Q: The target is an aspartyl protease from the Terrabacteria group: MVEPAVITEDMGKIYTSITVINRADQIRAEDGMIAPEQIRSLTLENVLVDTGATTLCLVPEVISRLGLQLLKEVDVATAKGIGKARIFRDATLIIAGREGTFECLELPGGQNNLLGVIPLEALGLEPDLRSQKLRVLPTESNETYLTILSNKIAL

The starting design is a 63-residue minibinder: LFDEDDYYSIFYSESGDGFSRDELRRYIRILAREMRRARRRGNIRRYEAALRVFARFRELLRQ

Co-folded model of the target and the binder:
Amino acid sequence: MVEPAVITEDMGKIYTSITVINRADQIRAEDGMIAPEQIRSLTLENVLVDTGATTLCLVPEVISRLGLQLLKEVDVATAKGIGKARIFRDATLIIAGREGTFECLELPGGQNNLLGVIPLEALGLEPDLRSQKLRVLPTESNETYLTILSNKIAL
Amino acid sequence: LFDEDDYYSIFYSESGDGFSRDELRRYIRILAREMRRARRRGNIRRYEAALRVFARFRELLRQ
């Protein structure tokens, strides 16, 4: 029996795994206020790399499980127009051995979590649509600029 | 506001109300790059979604 050919609709889409950590918990643990085991952290699968989004976008369940705090409501622009969405306080994002701190945009409706282009650029990660993977850009021996950029983007 | 089509172009204002002119210029450059990439790959849905946001930001910048 000949199985039908499966043509992926995901040509040009990249999915990745990331680790997201409650940054306030990390600070509390560094200060001895909680045990390191109390730091809230999740490894998220099937995160969509979205070069048309600017920031880390997390679904409400993830925000709740990480215990991120509401920071503010902001204007958000999408293909459907301008509306409002909520920003939550800082998550440490770990991907491909790179690390940065970002505010998170709440993305209601149960879609995939999103990793936008600005965090990718801050961490030196480049989408490779041919392989459908993230490519880690090389760092030079004197290059620590990625950490500085990630702090600016979180603001 | 958020559905499957919205995942293509999501930008927020850092101040909370309105987009600053510097934000608009930055986001317009990102969207222009995204539109060129989508056109080269024949991704009509992504091109059109990016174009809608791009046009909105250009209008806001003119104000």

How does it sit on the target?

A: All structures and binding outcomes here are computed, not measured. The binder's long opening loop lies along the target, pairing backbone to backbone: Ile10 with target Gly52 and Thr54, Phe11 with target Ala77, and Ser13 and Gly16 with target Asp75. Two helices follow. From the first, Glu34 hydrogen-bonds to target Thr51. From the second, Arg46 forms a salt bridge with target Asp50, while Val53 and Phe57 rest on target Thr78 and Ala77.

Q: How would binding shift if the binder took on valine in place of Tyr12 and serine in place of Glu14?

A: It is predicted to weaken greatly. In the parent, meaning the best design so far, Tyr12 lies against target Thr55, Val74, Val76 and Ile87, and Glu14's backbone bonds to target Lys72. The new design has no reliable pose, and neither swap can be singled out.

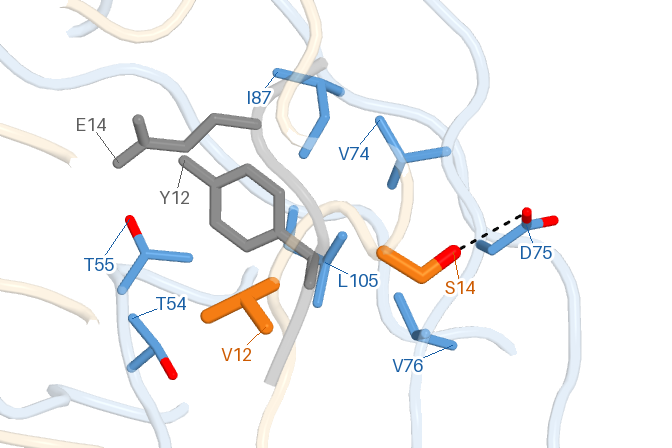
Valine in place of Tyr12 and serine in place of Glu14, with old side chains gray, new ones orange, and target residues including Thr55, Val74 and Ile87 blue. Dashes in these pictures mark polar contacts in a single prediction; only those that persist from model to model count as bonds in the text.

Q: With threonine in place of Phe2 and leucine in place of Arg41, would binding suffer?

A: No, it is expected to hold steady, and the parent stays. Thr2 gives up the ring's packing on target Thr78, Leu107 and Pro108, while Leu41 meets target Leu129 as arginine does. The ring may be dispensable, unless leucine compensates.

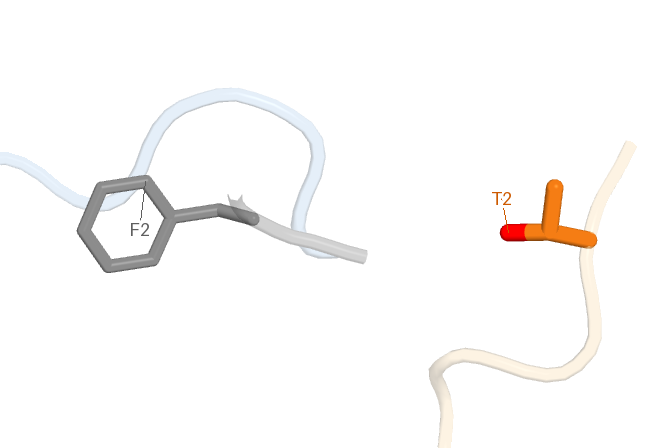
Threonine in place of Phe2, with the old binder laid onto the new pose.

Q: Suppose the binder has phenylalanine in place of Leu1 and serine in place of Asp6. Is that an upgrade?

A: More of a wash, by prediction, so neither is kept. Leu1 rests on target Thr78, Lys80 and Gly83, whereas Phe1 only grazes that lysine. New contacts, including Ser6 against target Thr78, may offset the loss.

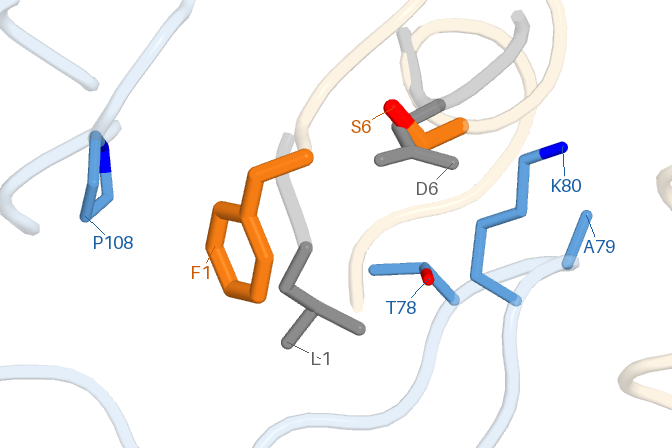
Phenylalanine in place of Leu1 and serine in place of Asp6, overlaid in the new pose near target Thr78 and Lys80.

Q: Would isoleucine in place of Ser9 be a gain or a loss?

A: A large predicted gain, and this becomes the parent. Both side chains only brush target Gly52 and Ala77 through Ala79, so the contacts don't explain it. Isoleucine branches close to the backbone and may favor the extended shape its neighbors need for pairing.

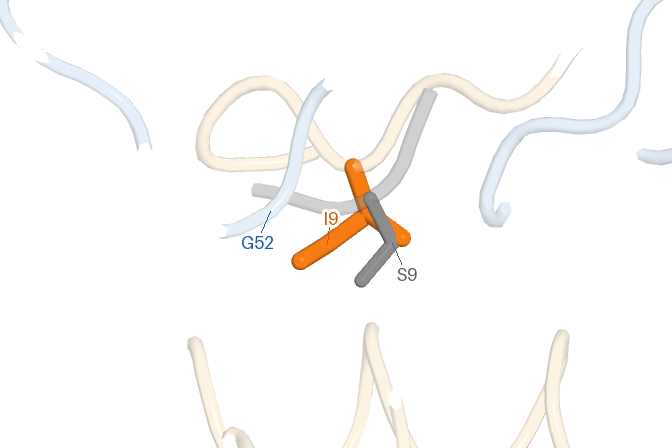
Isoleucine in place of Ser9, beside target Gly52.

Q: How would binding shift with leucine in place of Ile9 and valine in place of Glu14?

A: It is expected to weaken sharply. No dependable pose emerges, so the fate of Ile9's light contacts and Glu14's backbone bond to target Lys72 is unknown.

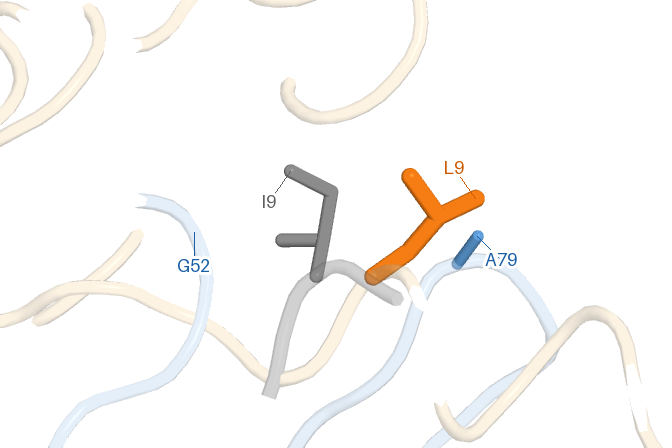
Leucine in place of Ile9, near target Gly52 and Ala79.

Q: Would binding suffer with lysine in place of Ser13 and threonine in place of Gly18?

A: Yes, badly, in the prediction. Lys13 keeps the backbone pairing with target Asp75, but Thr18 loses glycine's bond to that residue, and binder Phe19 comes off target Asp75 and Val76. The loop may need glycine's freedom to turn, though lysine could share the blame.

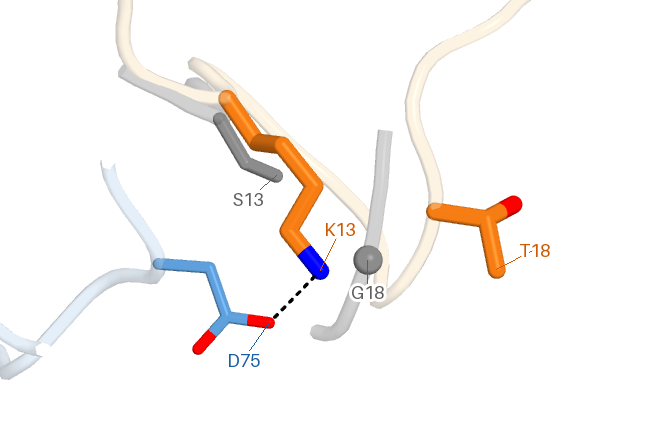
Lysine in place of Ser13 and threonine in place of Gly18, beside target Asp75.

Q: Suppose it carries glutamine in place of Glu34 and asparagine in place of Arg40. An upgrade?

A: No, a predicted downgrade. Gln34 bonds to the backbone of target Thr51 but lacks glutamate's packing on target Thr51 and Gly52, and binder Arg37 loses its bond to that threonine. Position 40 has no lasting contact either way, making position 34 the likelier cause.

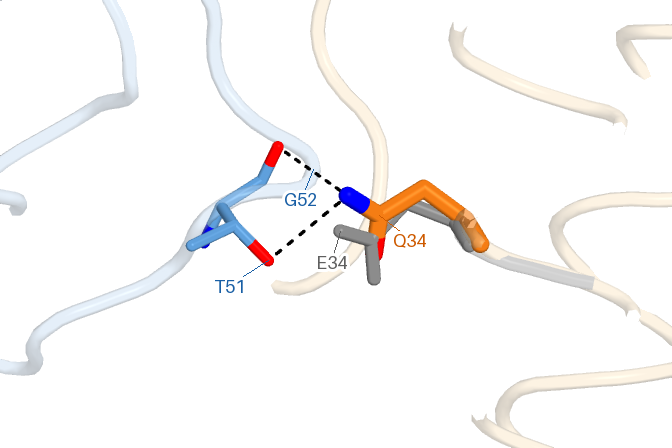
Glutamine in place of Glu34, by target Thr51 and Gly52.

Q: Would lysine in place of Phe11 and serine in place of Glu34 be a gain or a loss?

A: A large computed loss, with no trustworthy pose. In the parent, Phe11 covers target Gly52 and Thr54, and Glu34 holds target Thr51. A charge replacing the ring, or a side chain too short to reach, could each disrupt this patch.

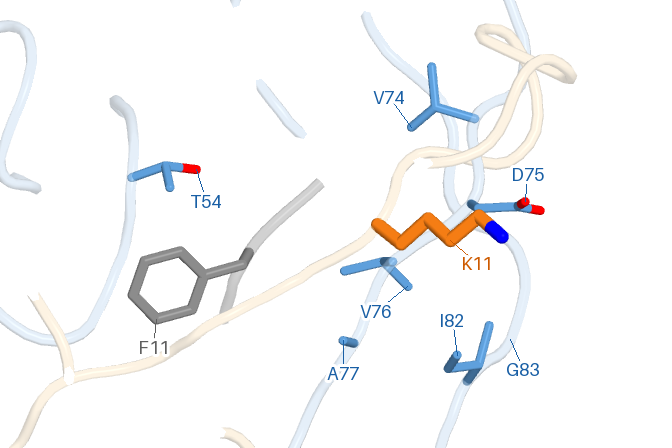
Lysine in place of Phe11, laid onto the parent's pose near target Thr54 and Ala77.

Q: How would binding respond to phenylalanine in place of Arg29 and tryptophan in place of Phe57?

A: It is predicted to fall steeply. The parent's Arg29 has no stable target contact, while Phe57 sits on target Ala77. Tryptophan may be too bulky there, but without a credible pose that is conjecture.

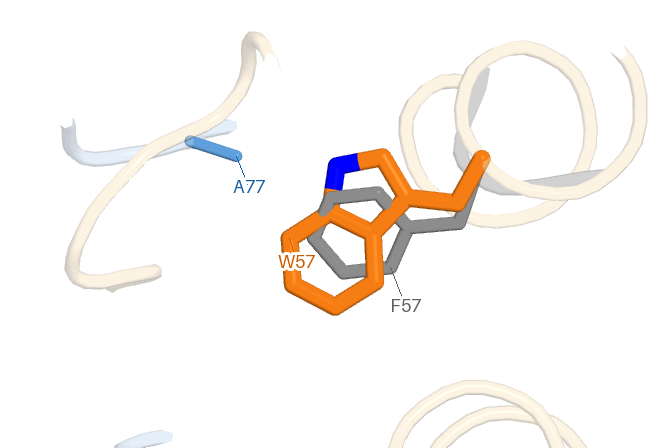
Tryptophan in place of Phe57, laid onto the parent's pose by target Ala77.

Q: With tryptophan in place of Phe11 and glycine in place of Leu60, would binding suffer?

A: Yes, modelled binding suffers greatly. Trp11 preserves phenylalanine's contacts, and Gly60 loses only a faint touch on target Ile82, so contacts explain little. Glycine may destabilize the second helix, or the larger ring may strain the fit.

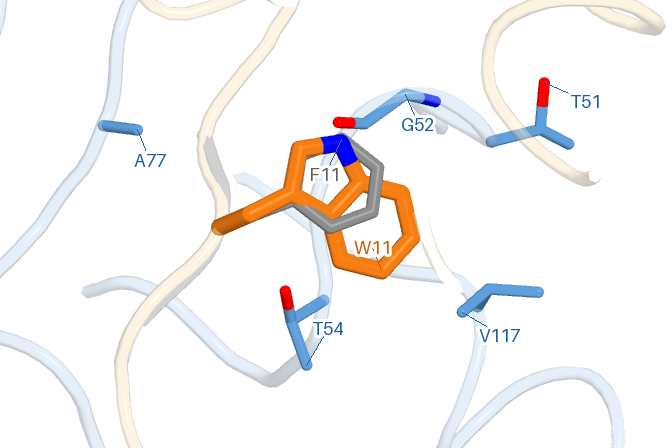
Tryptophan in place of Phe11, among target Gly52, Thr54 and Ala77.

Q: Would phenylalanine in place of Asp6 and lysine in place of Arg33 be an upgrade?

A: No, a downgrade is expected. In this parent Asp6 lies against target Ala79 and Lys80, where its negative charge plausibly suits the lysine. Phe6 meets target Lys13 instead. Neither residue at binder position 33 holds a steady contact.

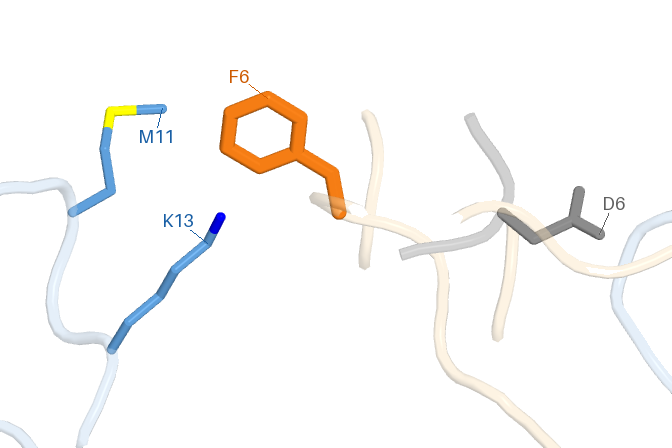
Phenylalanine in place of Asp6, overlaid in the new pose near target Met11 and Lys13.

Q: Is valine in place of Tyr12, with glutamate in place of Arg40, a gain or a loss?

A: A predicted gain, and both swaps pass into the parent. Val12 keeps target Thr55 and Val74, trades target Val76 and Ile87 for Leu105, and bonds through its backbone to target Thr54. Position 40 remains out of steady contact. Compact valine may suit this largely hydrophobic patch, though the credit can't be divided. Its earlier loss alongside Ser14 may reflect that partner or the different parent.

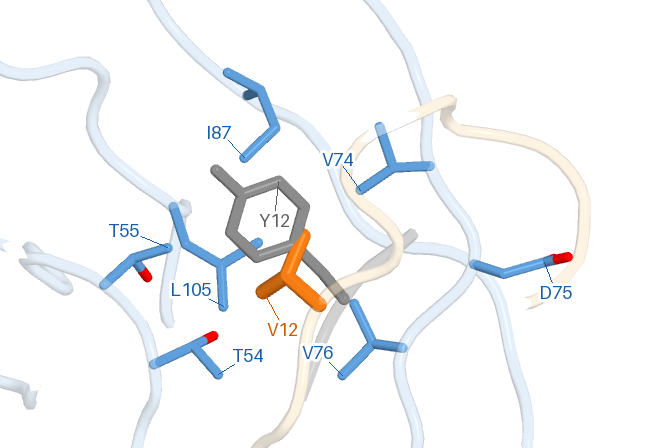
Valine in place of Tyr12, among target Thr54, Thr55, Val74 and Leu105.

Q: How would binding shift with leucine in place of Tyr8 and tyrosine in place of Glu34?

A: It is computed to weaken greatly. Leu8 abandons the ring's hydrophobic contacts with target Leu107 and Leu114. Tyr34 still rests on target Thr51 and Gly52 but lacks glutamate's hydrogen bond, and binder Gly16 unpairs from target Asp75. Either swap could be responsible.

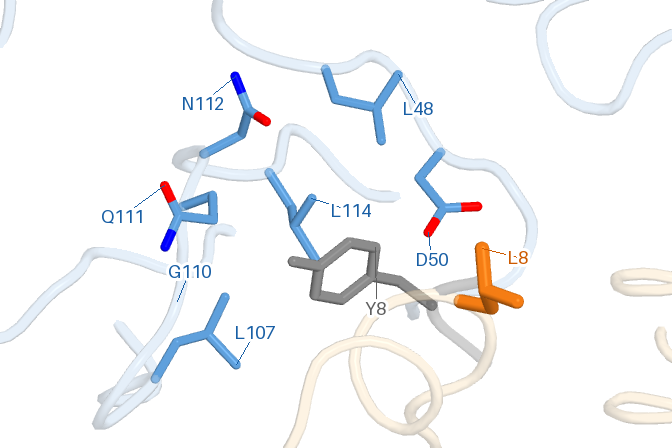
Leucine in place of Tyr8, with target Asp50, Leu107 and Leu114.

Q: Would lysine in place of Tyr7 and asparagine in place of Arg56 hurt binding?

A: No, predicted binding holds, and the parent stays. Lys7 loses tyrosine's contact with target Glu9, while Asn56, like arginine, only skims target Ile82. Both positions seem peripheral.

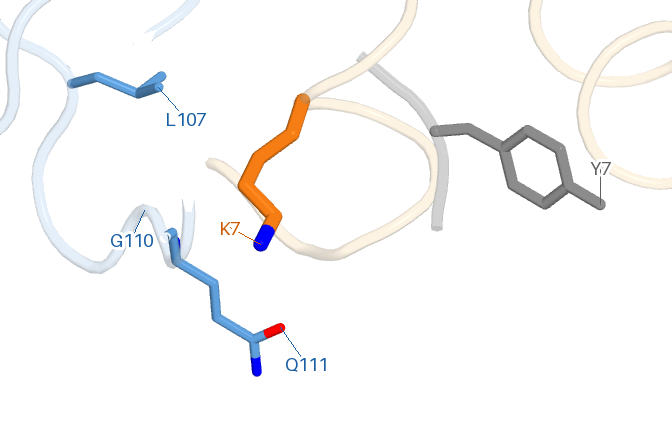
Lysine in place of Tyr7, overlaid in the new pose near target Leu107, Gly110 and Gln111.

Q: Suppose asparagine goes in place of Val53. Is that an upgrade?

A: No, a modelled downgrade. Valine nestles against target Thr78, whereas asparagine hydrogen-bonds to its backbone, and binder Phe19 loses target Ala77. The new bond may not repay the lost packing and the cost of taking an amide out of water.

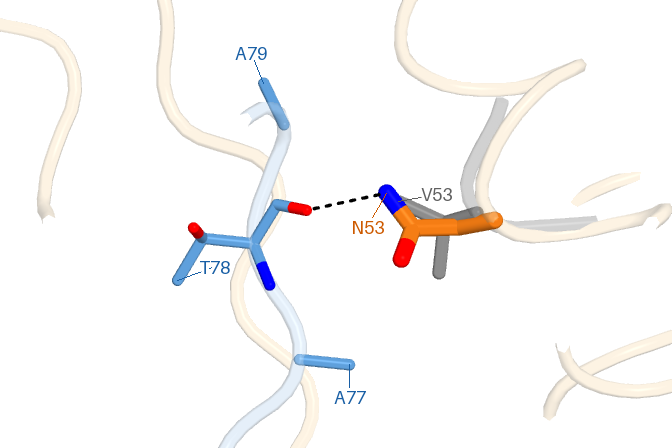
Asparagine in place of Val53, beside target Ala77, Thr78 and Ala79.

Q: Would arginine in place of Ser15 be a gain or a loss?

A: Neither, by prediction, so serine stays. Ser15 merely grazes target Lys72, and arginine finds no lasting partner, probably facing solvent.

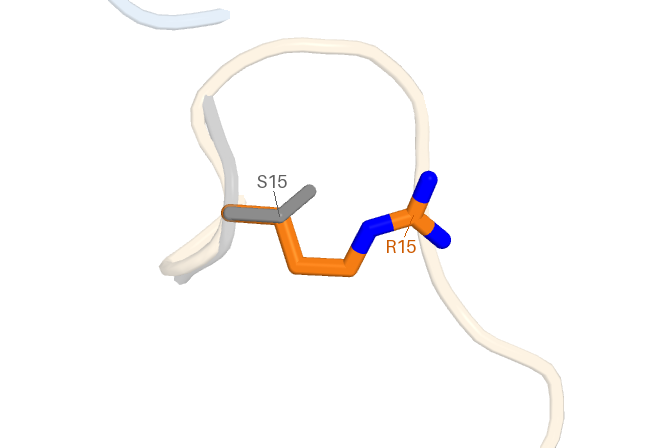
Arginine in place of Ser15, with no target residue near enough to draw.

Q: How would binding change with aspartate in place of Glu14 and tryptophan in place of Ser15?

A: It is expected to weaken severely. The parent's Glu14 and Ser15 both lie by target Lys72, but this design can't be placed with confidence. That echoes the earlier swaps of Glu14, although its bond uses the backbone and so doesn't explain a need for glutamate.

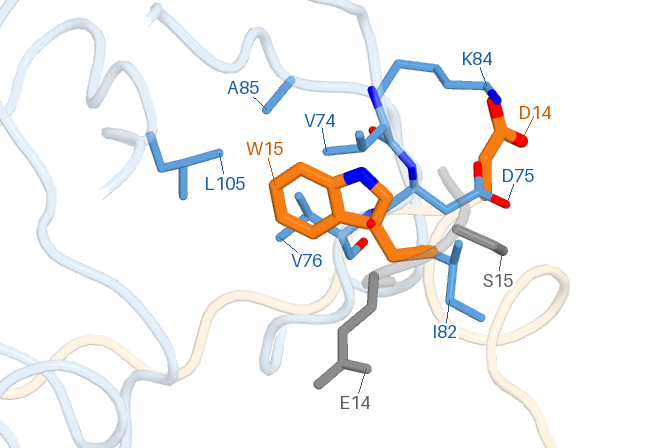
Aspartate in place of Glu14 and tryptophan in place of Ser15, laid onto the parent's pose near target Val74, Asp75 and Lys84.

Q: With isoleucine in place of Phe11 and asparagine in place of Ser13, would binding suffer?

A: Yes, heavily, as modelled. Both keep their backbone pairing, but Ile11 loses the ring's packing on target Gly52 and Thr54, and binder Tyr8 leaves target Leu107 and Leu114. A flat ring may cover glycine better than a branched chain does, though Asn13 could contribute.

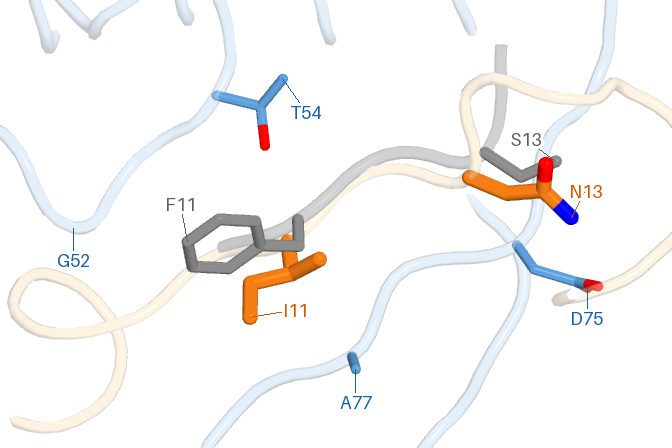
Isoleucine in place of Phe11 and asparagine in place of Ser13, with target Gly52, Thr54, Asp75 and Ala77.

Q: Is lysine in place of Arg33, on its own, an upgrade?

A: No, a predicted wash, and it isn't kept. Lysine drops only arginine's glancing contacts with target Thr51 and Val117. This points to Phe6 as the trouble in the earlier pair, albeit on a different parent.

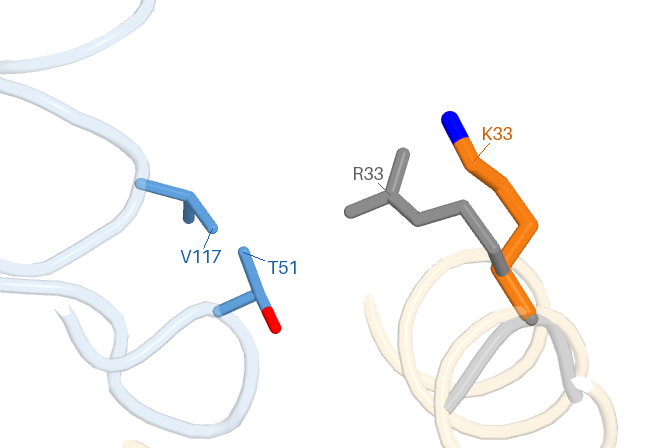
Lysine in place of Arg33, near target Thr51 and Val117.

Q: Which design comes out best overall?

A: The one with isoleucine in place of Ser9, valine in place of Tyr12 and glutamate in place of Arg40: LFDEDDYYIIFVSESGDGFSRDELRRYIRILAREMRRARERGNIRRYEAALRVFARFRELLRQ

Its predicted binding is far better than the starting design's, and its interface is modelled with confidence.

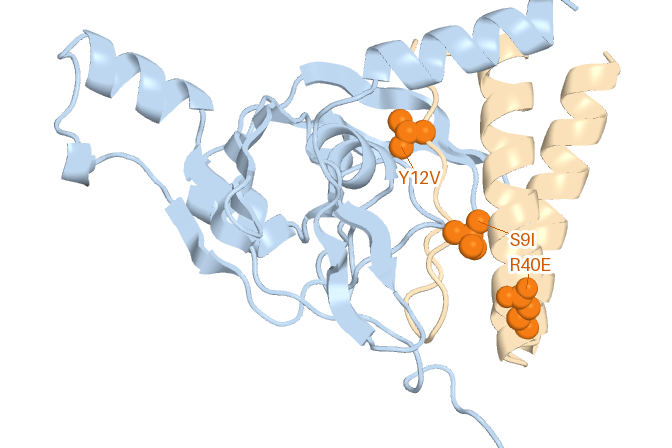
The final complex, with the target pale blue, the binder pale orange and the side chains that differ from the start as orange spheres.

Q: What does this target want from a binder?

A: The predictions favor a loop that pairs its backbone with target Gly52, Thr54, Asp75 and Ala77. Along that binder loop they favor isoleucine at 9, the clearest single gain. Paired swaps suggest an aromatic ring at 8 for target Leu107 and Leu114, phenylalanine at 11, a compact hydrophobic residue at 12, glutamate at 14 and glycine at 18. On the binder's helices, they favor nonpolar valine at 53 and, less certainly, glutamate at 34 against target Thr51 and phenylalanine at 57.

Binder positions 7, 33 and 56 appear tolerant. The predictions argue against trading packing for a polar amide at 53, and probably against a bulky ring at 6 or glycine within the second helix.